# Shaping a nanobody against a Ruminococcus acyl carrier protein

The target, an acyl carrier protein from Ruminococcus: MKVDIERVIEIIREELCVDDDVEINGDTKLRQELEMDSLDTISLISALEDEYDINEELNYTDLITVNDIVDVIKQYV

The starting nanobody: EVQLQESGGGLVQAGGSLRLSCAASGSLPSNYDMGWYRQAPGKQREVVAVITSRGSTFYVDSVKGRFTISRDNAKNTVYLQMNSLKPEDTAVYYCNVFLRGRNREFEWGKGTLVTVSS

Computed backbone of the complex, before any changes:
């Protein structure tokens, strides 16, 4: 299954309630630019598990950028 | 429309263990996350542990290695096994069911008191 970064960005925008005028790309820093906290992380992980039908616990301890999320998902699809 | 019922709280000596349970009923979505929060006197309610519908877990650092969250999806029930309890774990423990996102719709239980004596 191909992991589409634009779809991942859509999910991030929905889960974190990011305004349409805020740019999100692969280099966007989750904590610094999107103010993602620990609960946001779990919420996003839950949404990604459902989107990509992942039934294994994701390793999310080192997520810094949007590209890191894509790289983690690629390990399970 | 969602009803939550916690149980398992009580008084326990430091170093002891308790197991909390929370059964959810009512108008539950097909996928939902469950969690445990706690509130000590004079403090804000804080997250303790969360478990996703797929089984991924999160713990606040102060309970890692001592507390274990689990769920039985067939019973819509979340559990919190609390080992090696400390007086600072004393709080009212709340379970919740939450929808994802920053506009999270939270359903809260009434809470169950855990008192850890030194």
């Amino acid at each position: 299954m191909k992991v589409d970064i634009e779809r991942v960005i859509e999910i991030i925008r929905e889960e974190l309630c990011v305004d349409d005028d805020v740019e999100i790309n692969g280099d966007t820093k989750l904590r610094q630019e999107l103010e993602m906290d620990s609960l946001d992380t779990i919420s996003l992980i839950s949404a990604l598990e459902d989107e990509y039908d992942i039934n294994e616990e994701l390793n999310y301890t080192d997520l810094i950028t949007v590209n890191d999320i894509v790289d983690v998902i690629k390990q399970y699809v | 429309e969602v009803q939550l019922q916690e149980s398992g709280g009580g008084l326990v000596q430091a170093g002891g263990s308790l197991r909390l349970s929370c059964a959810a009923s009512g108008s539950l979505p097909s996928n939902y996350d469950m969690g445990w929060y706690r509130q000590a006197p004079g403090k804000q309610r804080e997250v303790v542990a969360v478990i996703t519908s797929r089984g991924s877990t999160f713990y606040v650092d102060s309970v890692k290695g001592r507390f274990t969250i689990s769920r039985d999806n067939a019973k819509n029930t979340v559990y919190l096994q609390m080992n090696s309890l400390k007086p600072e774990d004393t709080a009212v423990y709340y379970c919740n069911v939450f929808l994802r996102g920053r506009n999270r719709e939270f359903e809260w239980g009434k809470g169950t008191l855990v008192t850890v004596s030194s």

Let's begin with the site. A target helix offered hydrophobic L39, I42 and I45 alongside polar S38, S43 and S46. Around them lay acidic E15, D40, E49, D50 and D53, and nearby ran a strand from E57 to N59, followed by Y60. The starting binder set CDR2 against I42 and E49 and reached the acids with R54, R100, R102 and R104.

Every complex here was modeled, so every binding outcome is a prediction and not a measurement. Each trial was compared with the template, meaning the best design up to that point. Changes always refer to the binder, and numbering runs sequentially along each chain, without an antibody scheme.

## Trial 1: T52F+S56T

We start in CDR2, where T52F+S56T ranked far lower than the starting design. Binder T52 had rested against target I42 and S46, and both T52 and S56 had hydrogen-bonded to target E49. Phenylalanine gave up one of those hydroxyls and needed more room, which this arrangement may not have offered. No reliable pose emerged to check that idea.

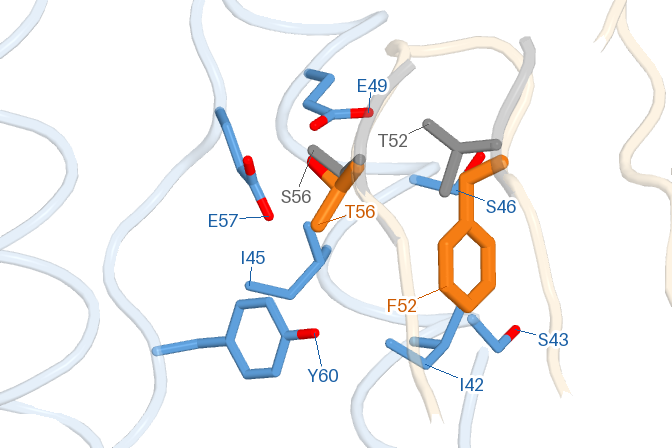
T52F+S56T laid onto the earlier design's pose near target I42, S46 and E49, with old side chains gray, new ones orange and target residues blue. In every panel, a dashed line is a polar contact in that particular model; a bond that most other predictions lack is treated as absent in the text.

## Trial 2: S56E+R100T

S56E+R100T was predicted to bind much worse. In CDR3, binder R100 had lain across target S46 and A47 and formed a salt bridge with D50. Threonine removed that charge, while glutamate replaced a hydrogen-bond donor to target E49 with another acid. Both plausibly clashed with the needs of an acidic surface, though the pose was too uncertain to read.

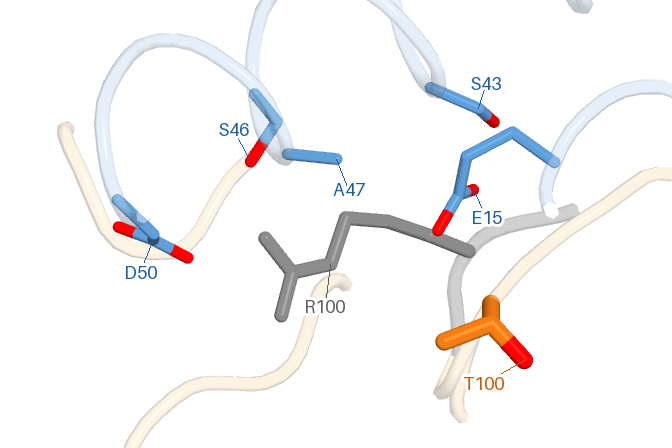
R100T with target E15, S46, A47 and D50.

## Trial 3: T52N+S56M

T52N+S56M ranked lower than the template. Again the binder's two hydroxyls facing target E49 were involved. Methionine could not replace that kind of hydrogen bond, and asparagine lacked threonine's methyl group for packing against target I42. These remain guesses, as the model did not settle on a pose.

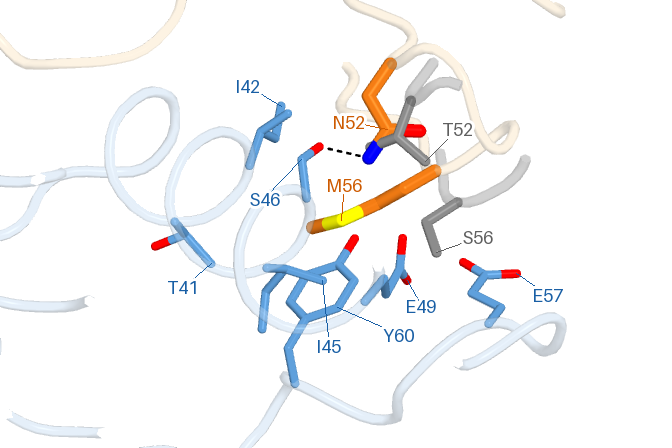
T52N+S56M with target I42, S46 and E49.

## Trial 4: D33Q+F58L

D33Q+F58L was expected to enhance affinity and became the template. In CDR1, binder D33 had hydrogen-bonded to target S46, whereas Q33 only grazed I42, S43 and S46. In CDR2, leucine kept phenylalanine's contacts with target S38 and I42.

Further away, binder R100 gained a salt bridge to target E15 and R104 one to D37, while binder G101 and R104 each lost a hydrogen bond. Removing a negative charge near an acidic target may have helped, as may the smaller side chain at 58. The pair did not separate them.

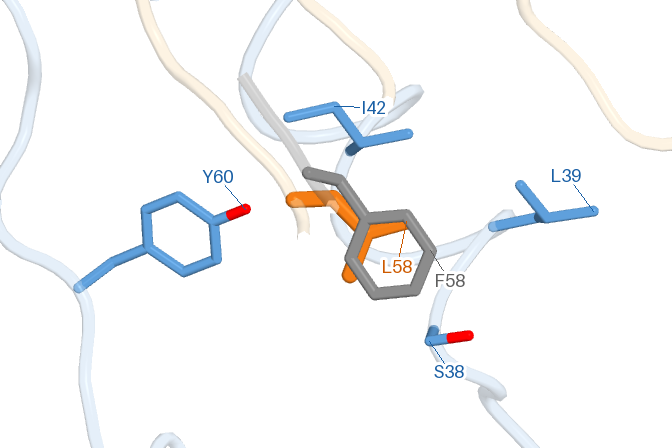
F58L with target S38, L39, I42 and Y60.

## Trial 5: N31G+R100K

N31G+R100K brought a large predicted loss. Binder N31 in CDR1 had hydrogen-bonded to target D50, and glycine made no lasting contact. Lysine at 100 kept the D50 salt bridge and the packing on target S46 and A47, but lost the bridge to E15 and the hydrogen bonds to S46. Arginine's broad guanidinium group can serve several partners at once, so charge alone may have been insufficient, although losing N31 could also explain the drop.

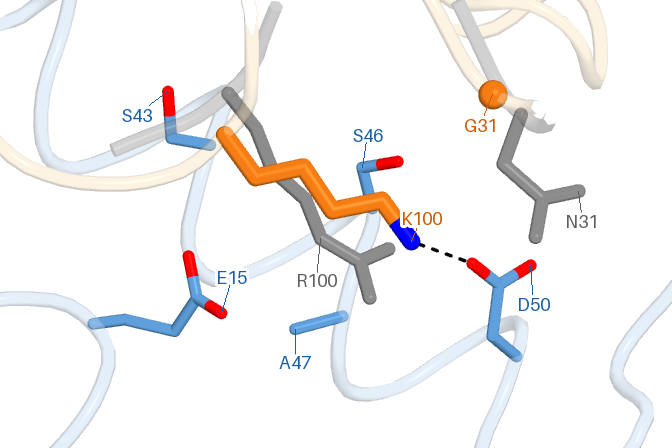
N31G+R100K with target E15, S46, A47 and D50.

## Trial 6: T57S+F98L

By the score, T57S+F98L was far inferior. Serine in CDR2 preserved threonine's hydrogen bonds to target E57 and Y60. In CDR3, F98 had only brushed target S43, and leucine had no stable contact. Binder R100, meanwhile, lost its hold on target E15 and a hydrogen bond to S46. Perhaps the ring had supported the loop, since the direct contacts hardly explain so large a drop.

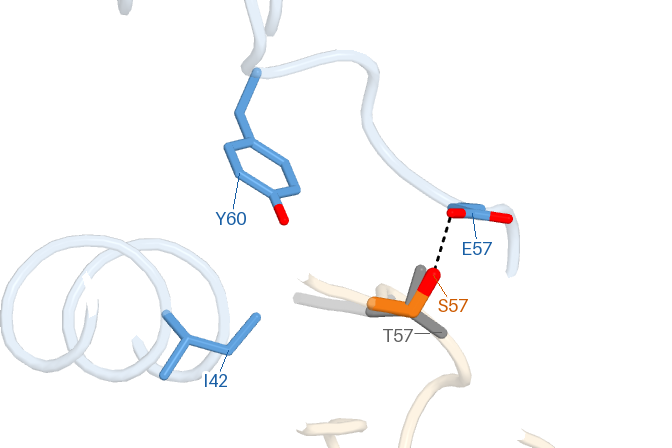
T57S with target I42, E57 and Y60.

## Trial 7: T57I+R102S

T57I+R102S was expected to reduce affinity sharply. Isoleucine traded the hydrogen bond to target E57 for packing and kept the backbone bond to Y60. Binder R102 in CDR3 had formed a salt bridge with target D40 and hydrogen bonds to the backbones of L16, L34 and E35. Serine kept none of these, and neighboring CDR3 contacts weakened too. That lost network seems the likelier cause.

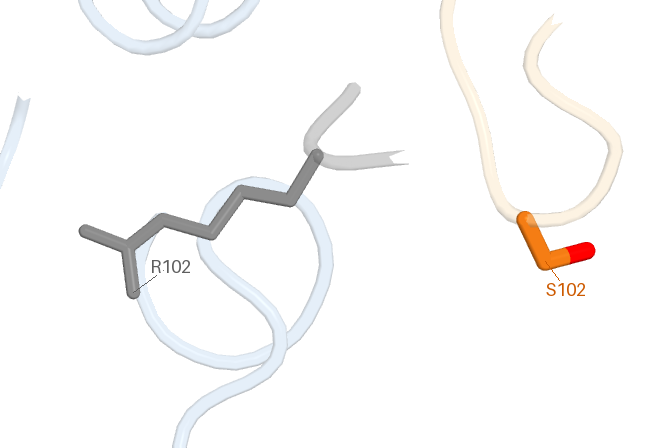
R102S, with the old binder laid onto the new pose and no target residue close enough to draw.

## Trial 8: T57L+R104S

The model predicted worse binding for T57L+R104S. Like isoleucine, leucine lay against target E57 without hydrogen-bonding to it. Binder R104 in CDR3 had bridged to target D37 and D40 and touched L39, while the short, neutral serine reached none of them. Another lost arginine probably mattered, though position 57 may have contributed.

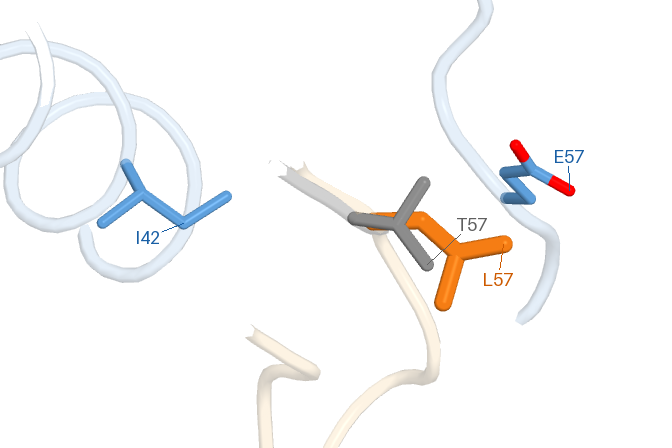
T57L with target I42 and E57.

## Trial 9: T52F+S56T

T52F+S56T, now made alongside Q33 and L58, ranked higher and became the template. The pose shifted. Binder F52 gave up threonine's hydrogen bond to target E49 but covered I45 as well as I42 and S46. T56 held target E49 through both backbone and side chain, bonded to the backbone of I54 and touched target L58. Framework Y37 also arrived against target S38 and I42, while binder R54 and T57 lost some hydrogen bonds.

Notice that this same pair had ranked far lower in trial 1. The only difference was D33Q+F58L, which may have allowed the binder to reseat itself with the ring over the hydrophobic patch.

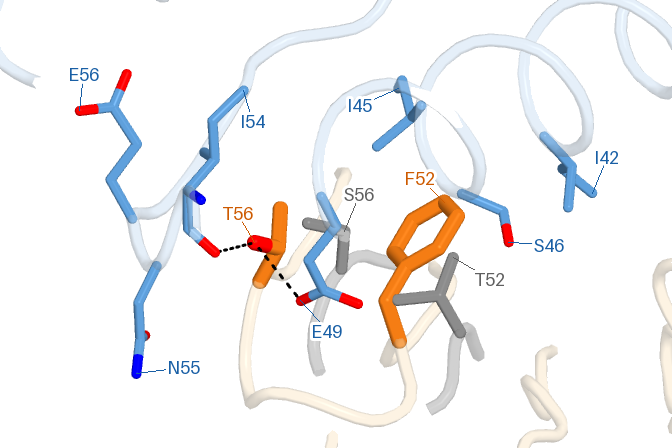
T52F+S56T with target I42, I45, S46, E49 and I54.

## Trial 10: Q33T+S53A

Q33T+S53A gave a predicted gain and was carried forward as the template. Binder Q33 had leaned on target S46, whereas threonine made only glancing contact with I42 and S46. Alanine in CDR2 kept serine's backbone hydrogen bond to target E49, and binder N31 lost its bond to D50. The contacts do not explain the gain, although smaller side chains may have eased the fit.

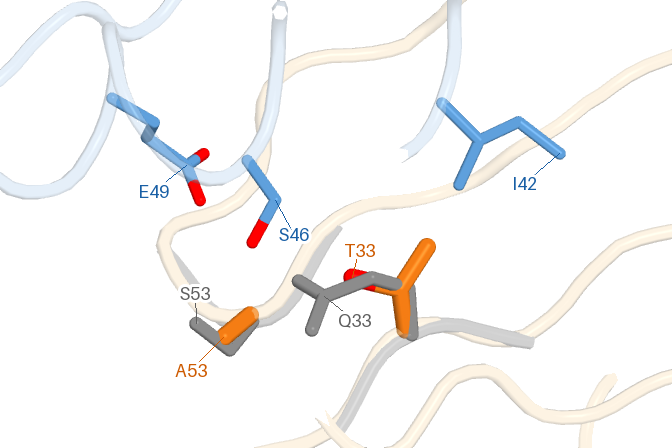
Q33T+S53A with target I42, S46 and E49.

## Trial 11: F52L+L58F

F52L+L58F, which swapped the ring and the leucine within CDR2, ranked far lower. Binder L52 retained target I45 and S46 but lost I42. Binder L58 had nestled against target I45, L58, N59 and Y60, while phenylalanine touched just I42 and Y60. The pose moved, and binder Y37 left target S38 and L39. Evidently the placement of hydrophobic bulk mattered, since its total was unchanged.

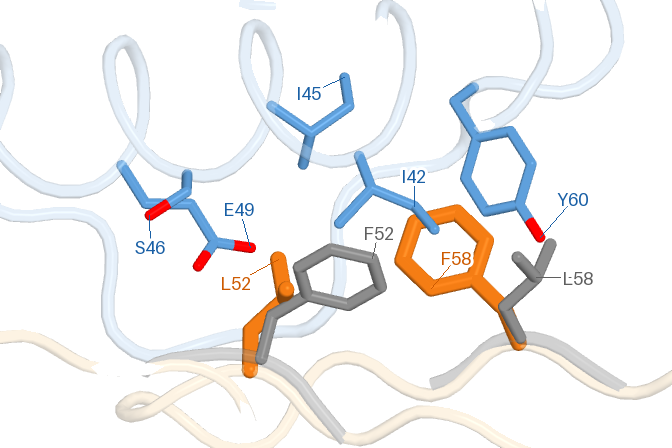
F52L+L58F with target I42, I45 and Y60, the old binder laid onto the new pose.

## Trial 12: L58F+Y59N

A large predicted loss followed L58F+Y59N. Binder F58 touched target T41, I42, L58 and Y60 but gave up I45 and N59. Asparagine at 59 preserved the backbone pairing with target L58 and Y60, replacing tyrosine's packing on E57 with a hydrogen bond. Framework K64 lost its salt bridge to that same E57. Leucine's advantage at 58 would fit trials 4 and 11, but it was never tested alone.

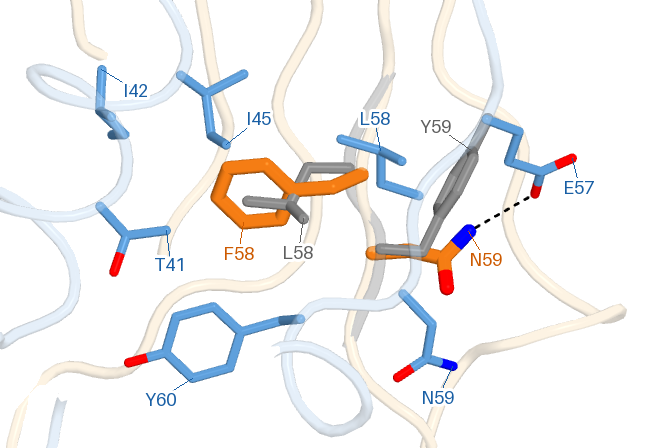
L58F+Y59N with target I45, E57, L58, N59 and Y60.

## Trial 13: R54H+T56F

R54H+T56F was predicted to bind far worse. Binder R54 in CDR2 had formed salt bridges with target D50 and D53, and histidine is shorter and mostly neutral. Phenylalanine removed the hydroxyl at 56 and put a bulky ring where threonine had met target E49 and I54. Either could have disrupted this polar region, but no trustworthy pose was available to show it.

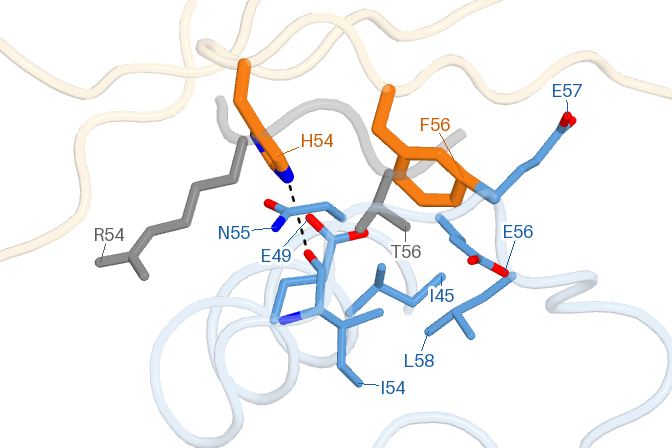
R54H+T56F with target E49, I54, N55 and E56.

## Trial 14: T33L+F52L

T33L+F52L came out far inferior by the score. Binder L33 packed against target S46, which threonine had only skimmed, and L52 again lost target I42. The pose shifted, taking binder Y37 away from target S38 and I42. New contacts from binder R54 and T56 apparently did not compensate. The resemblance to trial 11 pointed toward the missing ring, though crowding at 33 remained possible.

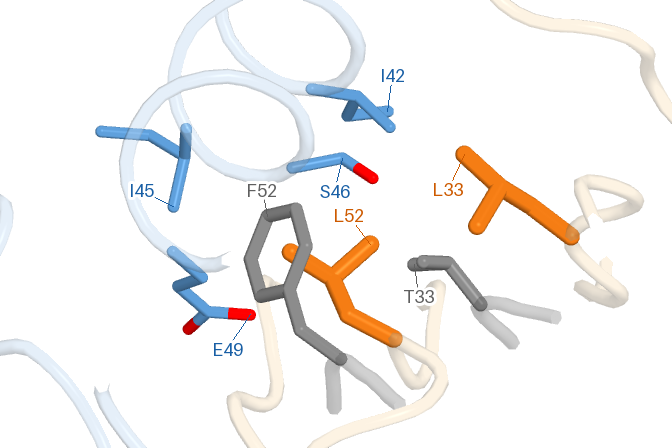
T33L+F52L with target I42, I45, S46 and E49.

## Trial 15: F52L+T56S

F52L+T56S was expected to reduce affinity greatly. Binder S56 kept the hydrogen bonds to target E49 and I54 and added one to the E56 backbone, but no longer packed on target L58. Leucine at 52 touched target I45, S46 and E49, and both it and binder F106 lost I42. Every F52L variant had thus lost that position's contact with I42, suggesting that leucine could not span the patch.

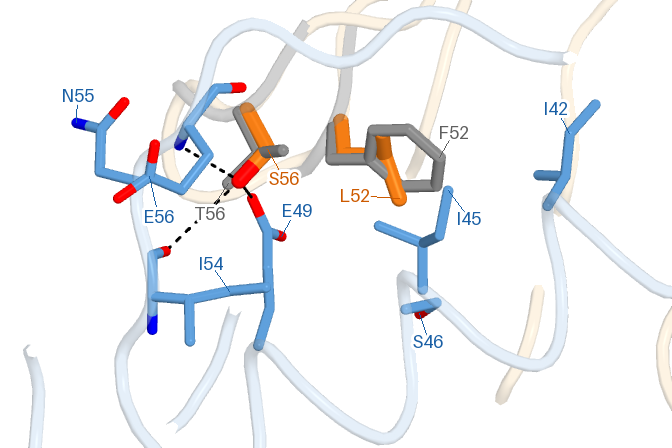
F52L+T56S with target I42, I45, E49, I54 and E56.

## Trial 16: F52T+A53S

F52T+A53S restored two starting residues and ranked far lower. Binder T52 regained its hydrogen bond to target E49 but lost I45, and S53 had no persistent contact. The pose shifted, and binder Y37 again left target S38 and L39. Binder N31 and R54 recovered hydrogen bonds, but these seemed a poor exchange for the lost packing.

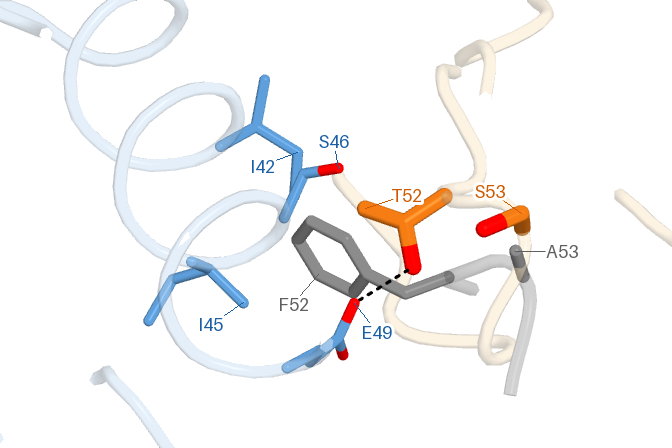
F52T+A53S with target I42, I45, S46 and E49.

## What the target wants from a binder

The best design was the template from trial 10, carrying D33T+T52F+S53A+S56T+F58L. It ranked far higher than the start, with a confidently predicted interface.

Its sequence: EVQLQESGGGLVQAGGSLRLSCAASGSLPSNYTMGWYRQAPGKQREVVAVIFARGTTLYVDSVKGRFTISRDNAKNTVYLQMNSLKPEDTAVYYCNVFLRGRNREFEWGKGTLVTVSS

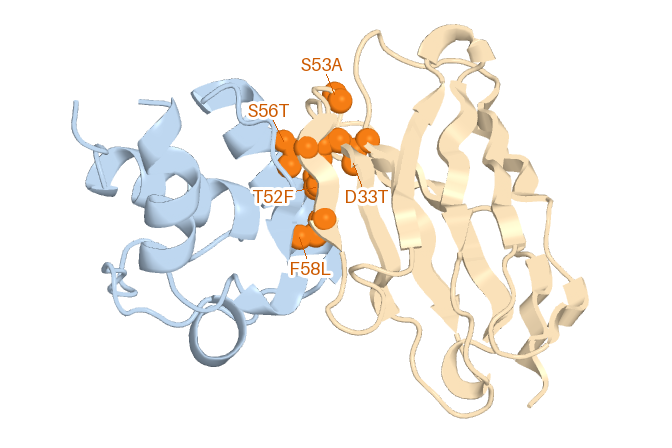
The whole final complex, with the target pale blue, the binder pale orange and side chains that differ from the start as orange spheres.

So what did the predictions favor? First came broad hydrophobic cover for target L39, I42 and I45. Phenylalanine at binder 52 spanned I42 and I45, with leucine at 58 beside it and aromatic Y37, F98, F106 and W108 covering more of the helix. That ring was favored only after positions 33 and 58 had changed.

Second came hydrogen bonds around target E49, supplied by threonine at binder 56 and the backbone of residues 53 to 56. Binder 57 and 59 paired backbone to backbone with target E56, L58 and Y60. Small, neutral residues were favored at binder 33 and 53.

Third came long positive side chains for the acidic rim. In the final model, binder R54 met target D50 and D53, R100 met D50, R104 met E14 and E15, and K64 met E57.

The predictions argued against replacing the interface arginines, putting acidic or bulky residues at binder 56, and, in the final arrangement, shrinking F52 or enlarging L58. Because every change came with a partner, these are patterns across trials, and no single residue's effect was isolated.